A binder for this site on Imm1, an immunity protein from Bradyrhizobium, has to cover nonpolar side chains displayed on beta strands while also satisfying the polar groups between them and the charges around the rim. Burying nonpolar surface is generally favorable, but a polar group that loses its water needs a new partner.

Target sequence: MRAQFFDRQDATNPLNETVVDGSPALRRIINDTRQRQPFLSELVGTNDRKLLLGLGSGDGCVQFSSTDGAPPYLMAVGTIEHEGGGTQEFLMGDTSTPMPRRYCLPMEKVAEIAVAFLETGERSSSVEWEEI

Starting binder sequence: MSVRRRRLTGSEAIDVSFLLLRQGFEPLQSLGFDPGAGSDDGDDLVQAFREAMAYIQRLLEQGSPDPALAERALRVARDYVERAREALRR

Predicted structure:
Amino acid sequence: MRAQFFDRQDATNPLNETVVDGSPALRRIINDTRQRQPFLSELVGTNDRKLLLGLGSGDGCVQFSSTDGAPPYLMAVGTIEHEGGGTQEFLMGDTSTPMPRRYCLPMEKVAEIAVAFLETGERSSSVEWEEI
Amino acid sequence: MSVRRRRLTGSEAIDVSFLLLRQGFEPLQSLGFDPGAGSDDGDDLVQAFREAMAYIQRLLEQGSPDPALAERALRVARDYVERAREALRR
Repeated sequence: MRAQFFDRQDATNPLNETVVDGSPALRRIINDTRQRQPFLSELVGTNDRKLLLGLGSGDGCVQFSSTDGAPPYLMAVGTIEHEGGGTQEFLMGDTSTPMPRRYCLPMEKVAEIAVAFLETGERSSSVEWEEI
Repeated sequence: MSVRRRRLTGSEAIDVSFLLLRQGFEPLQSLGFDPGAGSDDGDDLVQAFREAMAYIQRLLEQGSPDPALAERALRVARDYVERAREALRR
């Protein structure tokens, strides 16, 4: 499947509208953004589905939803249990968005989930998903 | 593949409420919904967003919210998402 990338923190990012059709293109975007403060982005599919991707430094996150913005919003659950909870903040526009650690993932897992979405149009079966 | 709606802790619920509220507002802005162009519908949704955001931000600042307040925050955010979606259908 072909998808488009959108940076939700920086509307002037030259990567915006870049076509992403597989793992190499996706991983290039992840690598190119790896040093930034954590931020939210989108990977918009051609199948009326999209991923919200937390990228940048630190851990990432993944949400699966409809392109038209309608619920349900489904969050990938992290594989590392953390009893203390806490948050990681992701920038969206000029505003910091707190994300529960429960929904934070290693960046390699974010990449794997996004590649599965590009291949199948669906959520990866390698993680649990929760509706918010 | 299964999907669950798990009970979130109070702080998790507040964080999620903030995210949901931002997501509910973004499609209206992205589709060129312009509250300043003399449309009273746009003004109502911007005001509703501001009021819900202020409520949720106050709960974030409290640090250890009552579970009942956290549940209310989720309901406020979800209700806003439904209202914003309904506006998009017009």

The 90-residue minibinder laid helix 1 across these strands, with further contacts from its N-terminal loop and helix 3. It served as the current lead until a variant improved on it. All structures and effects on binding here were computed, not measured, and may be mistaken.

## Trial 1: position 26

E26->D sharply reduced predicted binding. In helix 1, E26 had formed a salt bridge with target R8, and the variant could not be placed reliably. Aspartate keeps the charge but is one carbon shorter, so it may have lacked the reach.

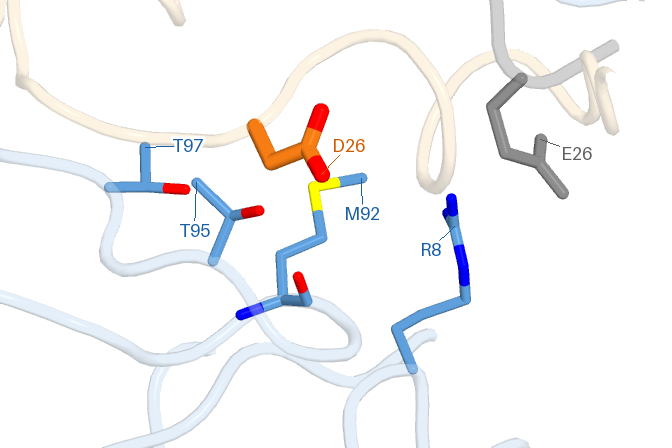
E26->D laid onto the earlier pose near target R8 and M92, with the old side chain gray, the new one orange and target residues blue. Only one of the repeated predictions is pictured each time, with dashes for its possible hydrogen bonds; the text follows the consensus of the predictions, so the two can differ.

## Trial 2: positions 23, 26 and 27

Together, Q23->N, E26->D and P27->H were expected to hurt. N23 touched target Y73 but lacked glutamine's hydrogen bond to target Q63, and D26 lost the salt bridge. H27, unlike the proline, hydrogen-bonded to the target backbone at D68 and A70. The setback was smaller than with E26->D alone, suggesting some compensation from the other replacements.

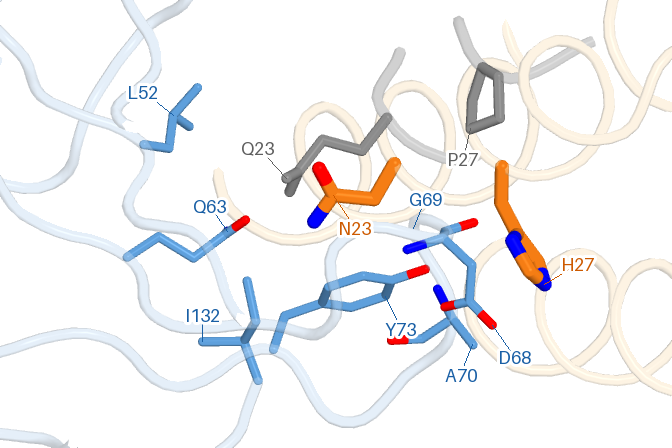
P27->H and Q23->N with target Q63, D68, G69, A70 and Y73.

## Trial 3: position 20

With L20->V, predicted binding was greatly reduced. The helix 1 leucine had rested against target Y73 and I132, whereas valine gave no dependable binding geometry. The shorter side chain probably could not span these two partners.

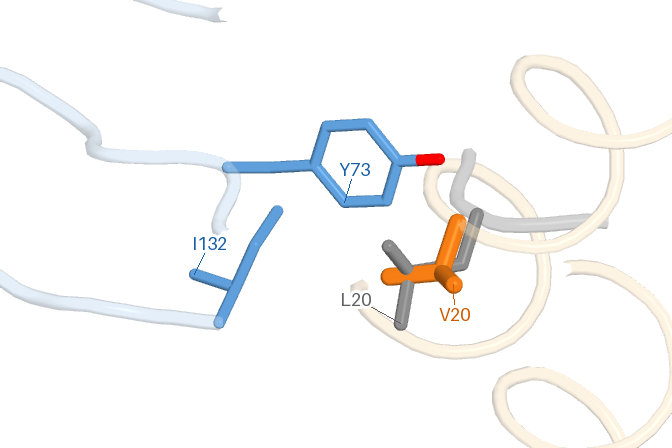
L20->V beside target Y73 and I132.

## Trial 4: position 6

R6->Y was expected to hurt badly. In the N-terminal loop, R6 had lain against target E130 and R102. Removing a positive charge beside another might seem attractive, yet the variant had no trustworthy pose. Perhaps attraction to the glutamate outweighed the repulsion, or the ring fitted poorly.

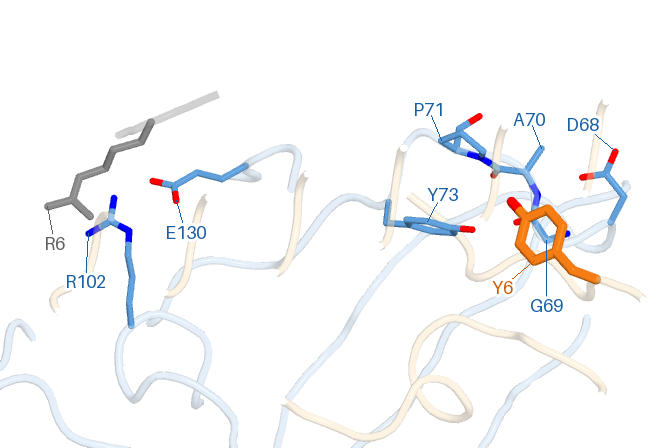
R6->Y laid onto the earlier pose, with target Y73, R102 and E130.

## Trial 5: position 12

Predicted binding was much reduced by E12->R. The helix 1 glutamate had touched target P100, and with a longer, oppositely charged side chain the binder's placement became uncertain. That contact alone did not explain so large a loss.

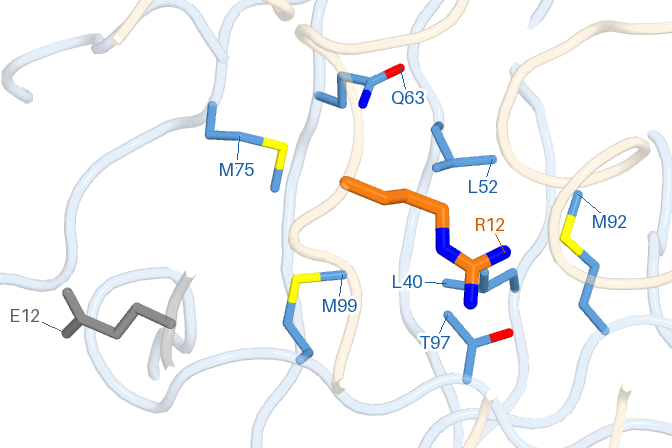
E12->R laid onto the earlier pose, with target Q63, M92, T97 and M99.

## Trial 6: position 23

The replacement Q23->A strongly reduced predicted binding. No convincing complex emerged. Alanine cannot make the hydrogen bond that Q23 had offered target Q63, suggesting that this polar contact helped position helix 1.

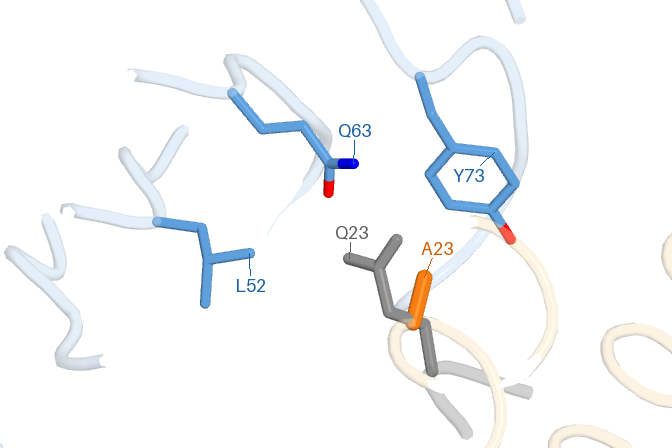
Q23->A near target L52, Q63 and Y73.

## Trial 7: position 85

R85->Y left predicted binding essentially unchanged and was not kept. In helix 3, arginine had formed a salt bridge with target D68 and touched target A70. Tyrosine instead lay along target G69, A70 and P71, hydrogen-bonding to the glycine backbone, while binder F18 and L19 lost contact with target T97. Gains and losses apparently balanced.

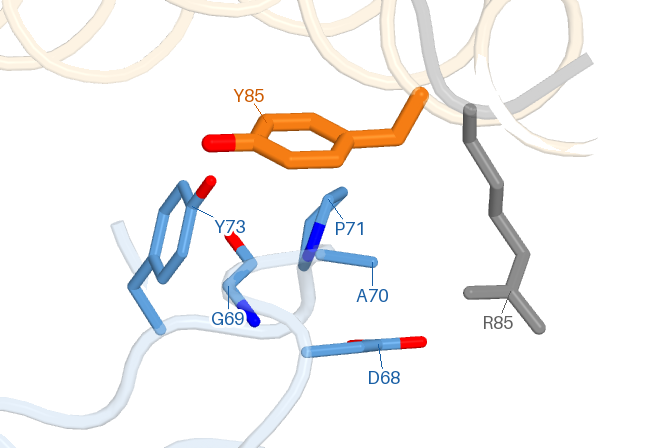
R85->Y beside target D68, G69, A70 and P71.

## Trial 8: positions 3, 8 and 19

Combining V3->R, L8->I and L19->Y was expected to hurt severely. Binder V3 had contacted target L74, binder L8 had grazed target Y103, and binder L19 had covered target T97 and M99. The variant could not be positioned with confidence. Charge at position 3 or bulk at 19 were plausible causes, but neither was isolated.

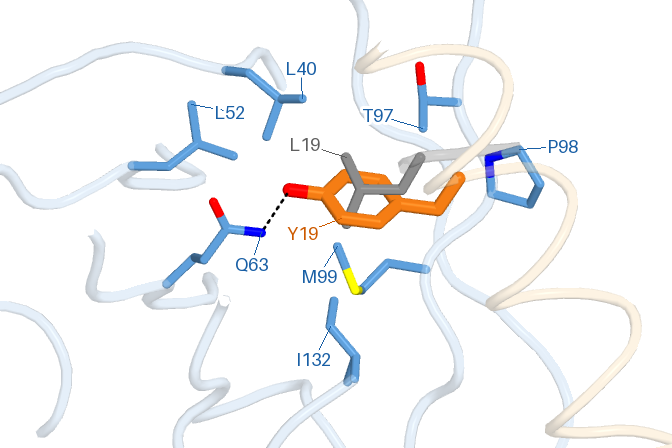
L19->Y among target L40, L52, Q63, T97 and M99.

## Trial 9: positions 8, 15 and 19

L8->Q, D15->L and L19->I jointly brought a large reduction in predicted binding. Binder D15 had sat against target P98 and P100, next to the patch under binder L19, while binder L8 was marginal to the interface. Without a reliable new pose, the loss could not be traced to any one replacement.

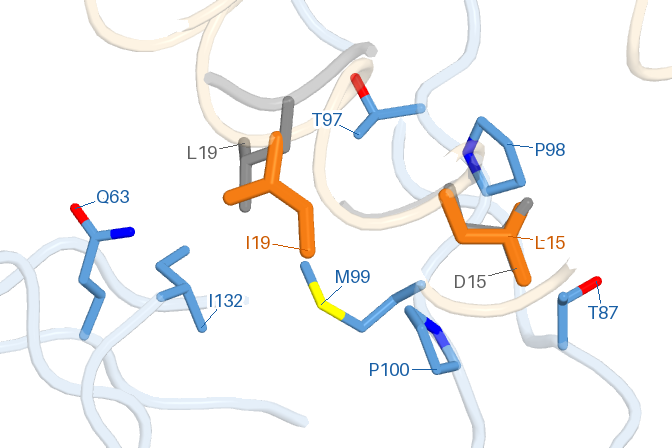
L19->I and D15->L with target T97, P98, M99 and P100.

## Trial 10: position 20

L20->K was expected to hurt greatly. Leucine's contacts with target Y73 and I132 gave way to an unresolved arrangement. Lysine is long enough, but it probably matched the shape poorly and brought a charge into nonpolar surroundings.

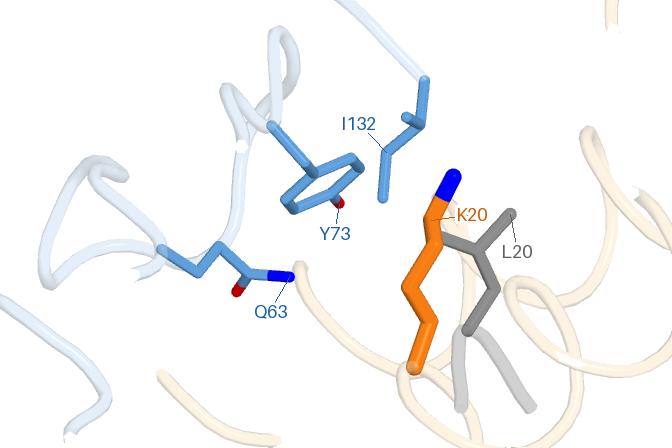
L20->K near target Q63, Y73 and I132.

## Trial 11: position 20

After L20->I, predicted binding was steeply reduced. Again no clear pose was found. Isoleucine matches leucine in size but branches nearer the backbone. Taken with valine and lysine, this suggested that target Y73 and I132 favored leucine's particular shape.

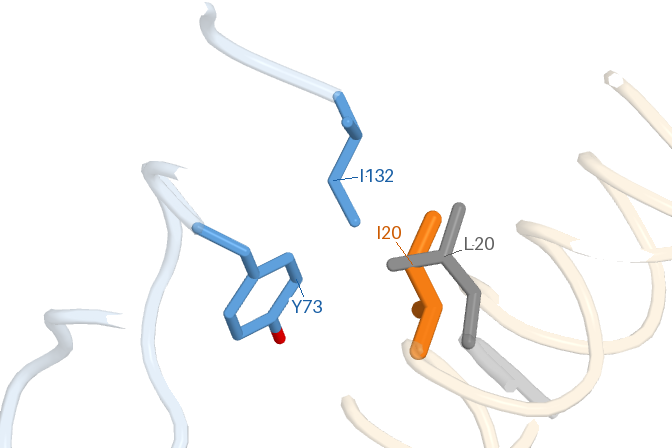
L20->I beside target Y73 and I132.

## Trial 12: positions 15, 27 and 58

D15->A, P27->H and R58->S improved predicted binding, and all three entered the current lead. A15 kept the contacts with target P98 and P100, plausibly sparing the cost of pressing a charge against proline rings. H27 reached target G69 and A70, where proline had made no lasting contact. Position 58, in helix 2, had no steady target partner before or after.

Elsewhere, binder S30 gained a hydrogen bond to the backbone of target D68, while binder R22 lost one to that of target M92. The benefit could be assigned only to the combination.

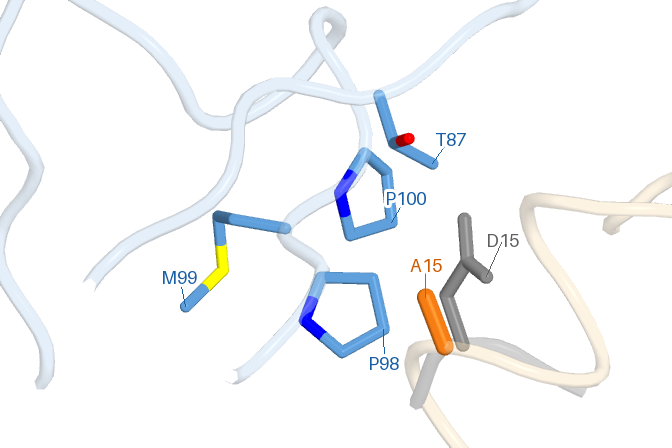
D15->A with target T87, P98, M99 and P100.

## Trial 13: position 81

Made on the new lead, V81->H greatly reduced predicted binding. Like valine, this helix 3 histidine contacted target P71 and Y73, and it added a hydrogen bond to the tyrosine. Other bonds shifted, with binder S30 losing its link to target D68. A larger polar ring may have cost more to bury than its hydrogen bond repaid.

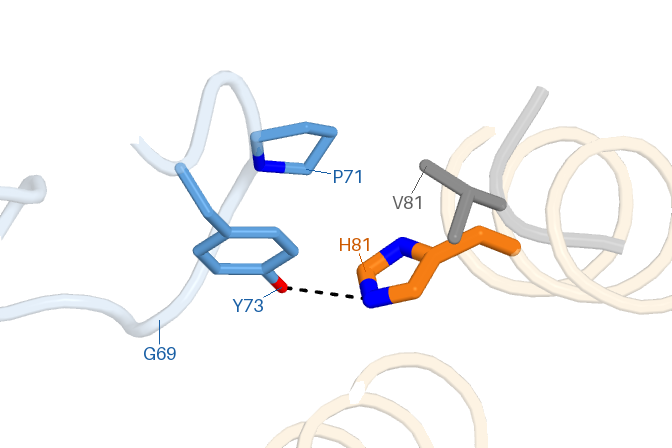
V81->H near target G69, P71 and Y73.

## Trial 14: position 7

R7->H was expected to help and joined the current lead. Neither residue at this loop position touched the target consistently. Binder R22 gained a hydrogen bond to target T97, but the contacts offered no direct explanation for the improvement.

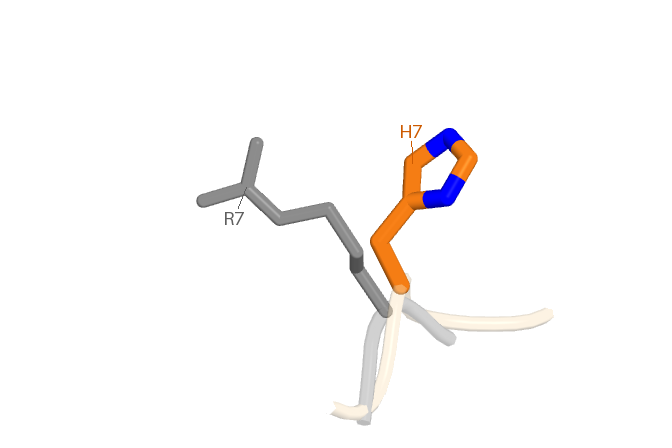
R7->H, with no target residue close enough to be drawn.

## Trial 15: position 23

On its own, Q23->N reduced predicted binding. Asparagine still touched target Y73 but lost the hydrogen bond to target Q63, and binder R4 lost its backbone pairing with target E131. Together with the alanine result, this suggested that the site favored an amide held at glutamine's length.

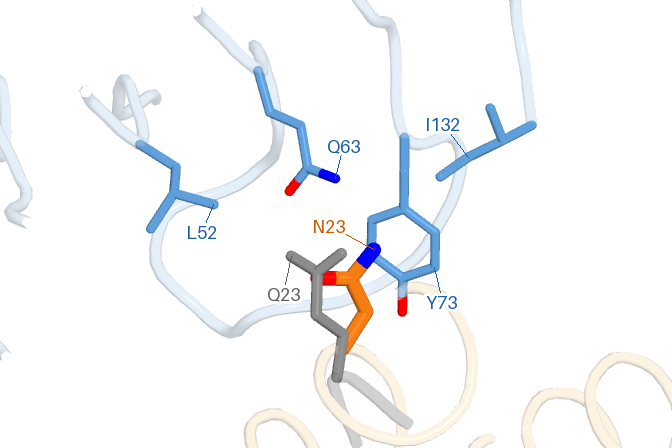
Q23->N with target L52, Q63, Y73 and I132.

## Trial 16: positions 18, 19 and 22

The set F18->Q, L19->Y and R22->K was expected to hurt substantially. Q18 retained target P98 but lost target T97. Y19 kept leucine's partners, reached target L40 and L52, and hydrogen-bonded to target Q63. K22 traded the bond to target T97 for bonds to target T95 and the M92 backbone.

Meanwhile, binder R4 lost its backbone bond and R5 its salt bridge to target E131. The added local contacts may have come at the expense of the overall fit, though no single replacement could be blamed.

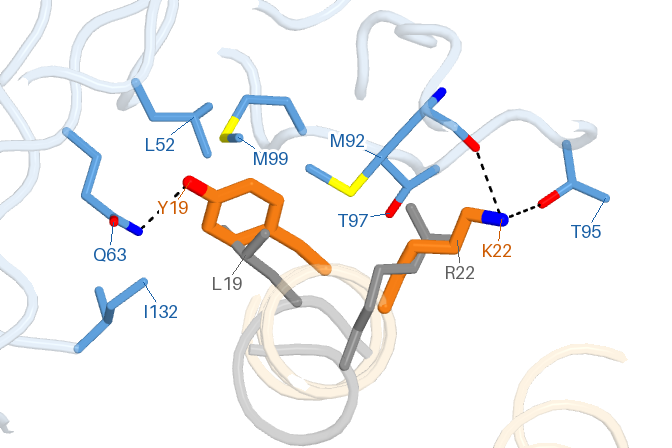
L19->Y and R22->K among target Q63, M92, T95, T97 and M99.

## Trial 17: position 19

Predicted binding was improved by L19->I, which was carried into the current lead. Leucine had contacted target M99 and I132, whereas isoleucine lay against target T97 and M99. Its earlier branch may have suited that strand better. The same replacement had appeared in trial 9, showing how companions or a different background can mask a useful change.

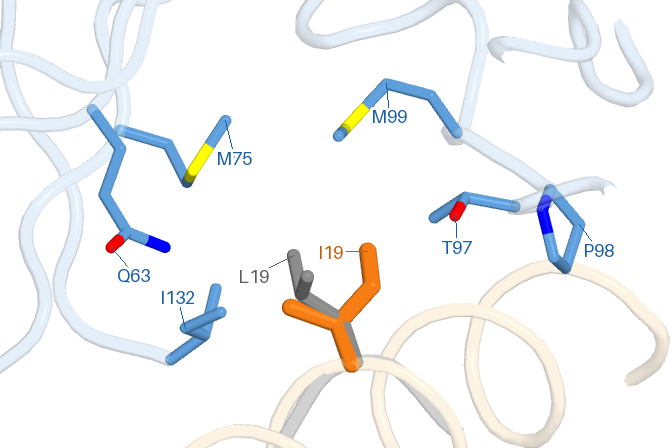
L19->I near target T97, M99 and I132.

## Trial 18: position 22

R22->W reduced predicted binding by a wide margin. Tryptophan stayed against target M92 but lost arginine's contact and hydrogen bond with target T97, which binder I19 also stopped touching. The rigid ring probably could not substitute for a flexible chain with a polar tip.

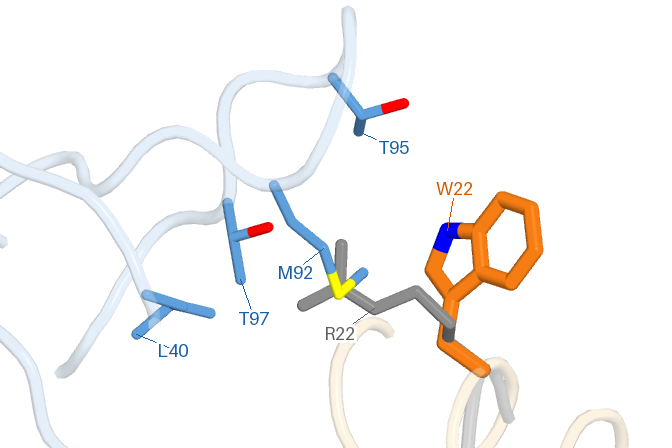
R22->W with target L40, M92, T95 and T97.

## Trial 19: positions 4, 19 and 22

R4->P, I19->L and R22->W together were expected to hurt heavily. P4 preserved the backbone hydrogen bond with target E131, presumably through its carbonyl, since proline has no amide hydrogen. L19 returned to target M99 and I132, and W22 touched only target M92, so both lost target T97. The earlier single replacements pointed to positions 19 and 22, leaving proline's effect unknown.

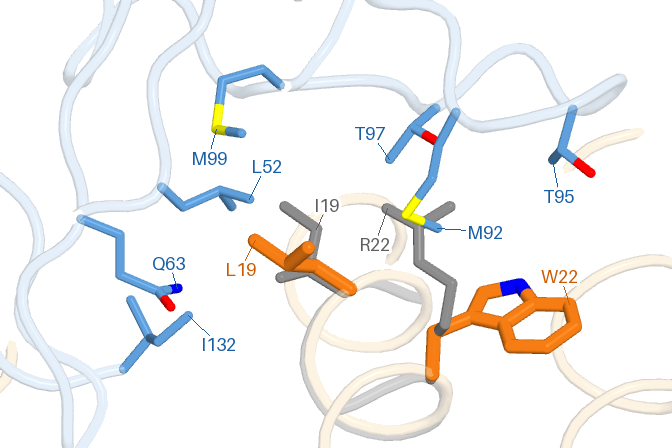
I19->L and R22->W near target M92, T97, M99 and I132.

## The final design

The best design came from trial 17 and carried R7->H, D15->A, L19->I, P27->H and R58->S. Its predicted binding was greatly improved over the start, and its interface was modelled with confidence.

Final binder sequence: MSVRRRHLTGSEAIAVSFILLRQGFEHLQSLGFDPGAGSDDGDDLVQAFREAMAYIQSLLEQGSPDPALAERALRVARDYVERAREALRR

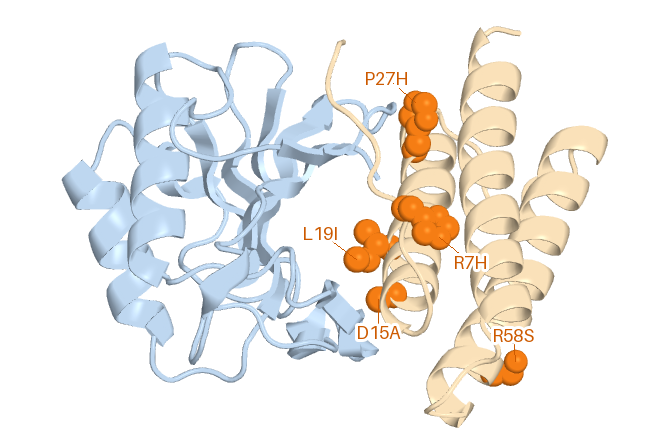
The whole final complex, with the target pale blue, the binder pale orange and side chains that differ from the start as orange spheres.

## What this target wants

The predictions favored closely fitted nonpolar side chains at the center: binder I19 on target T97 and M99, L20 on target Y73 and I132, and V81 on target P71 and Y73. Beside these, they favored polar residues with enough reach, namely binder Q23 for target Q63, R22 for target T97, and glutamate over aspartate at position 26. At the edge, the binder's loop held target E131 through the R4 backbone and an R5 salt bridge.

A small A15 against the target's prolines and H27 against its loop were favored as a group with S58, while binder H7 helped for reasons that remained unclear. The predictions argued against shortening binder positions 23 or 26, reshaping or charging L20, placing histidine at 81 or tryptophan at 22, and making R6->Y or E12->R. Overall, they favored suitable shape and reach over simply adding contacts.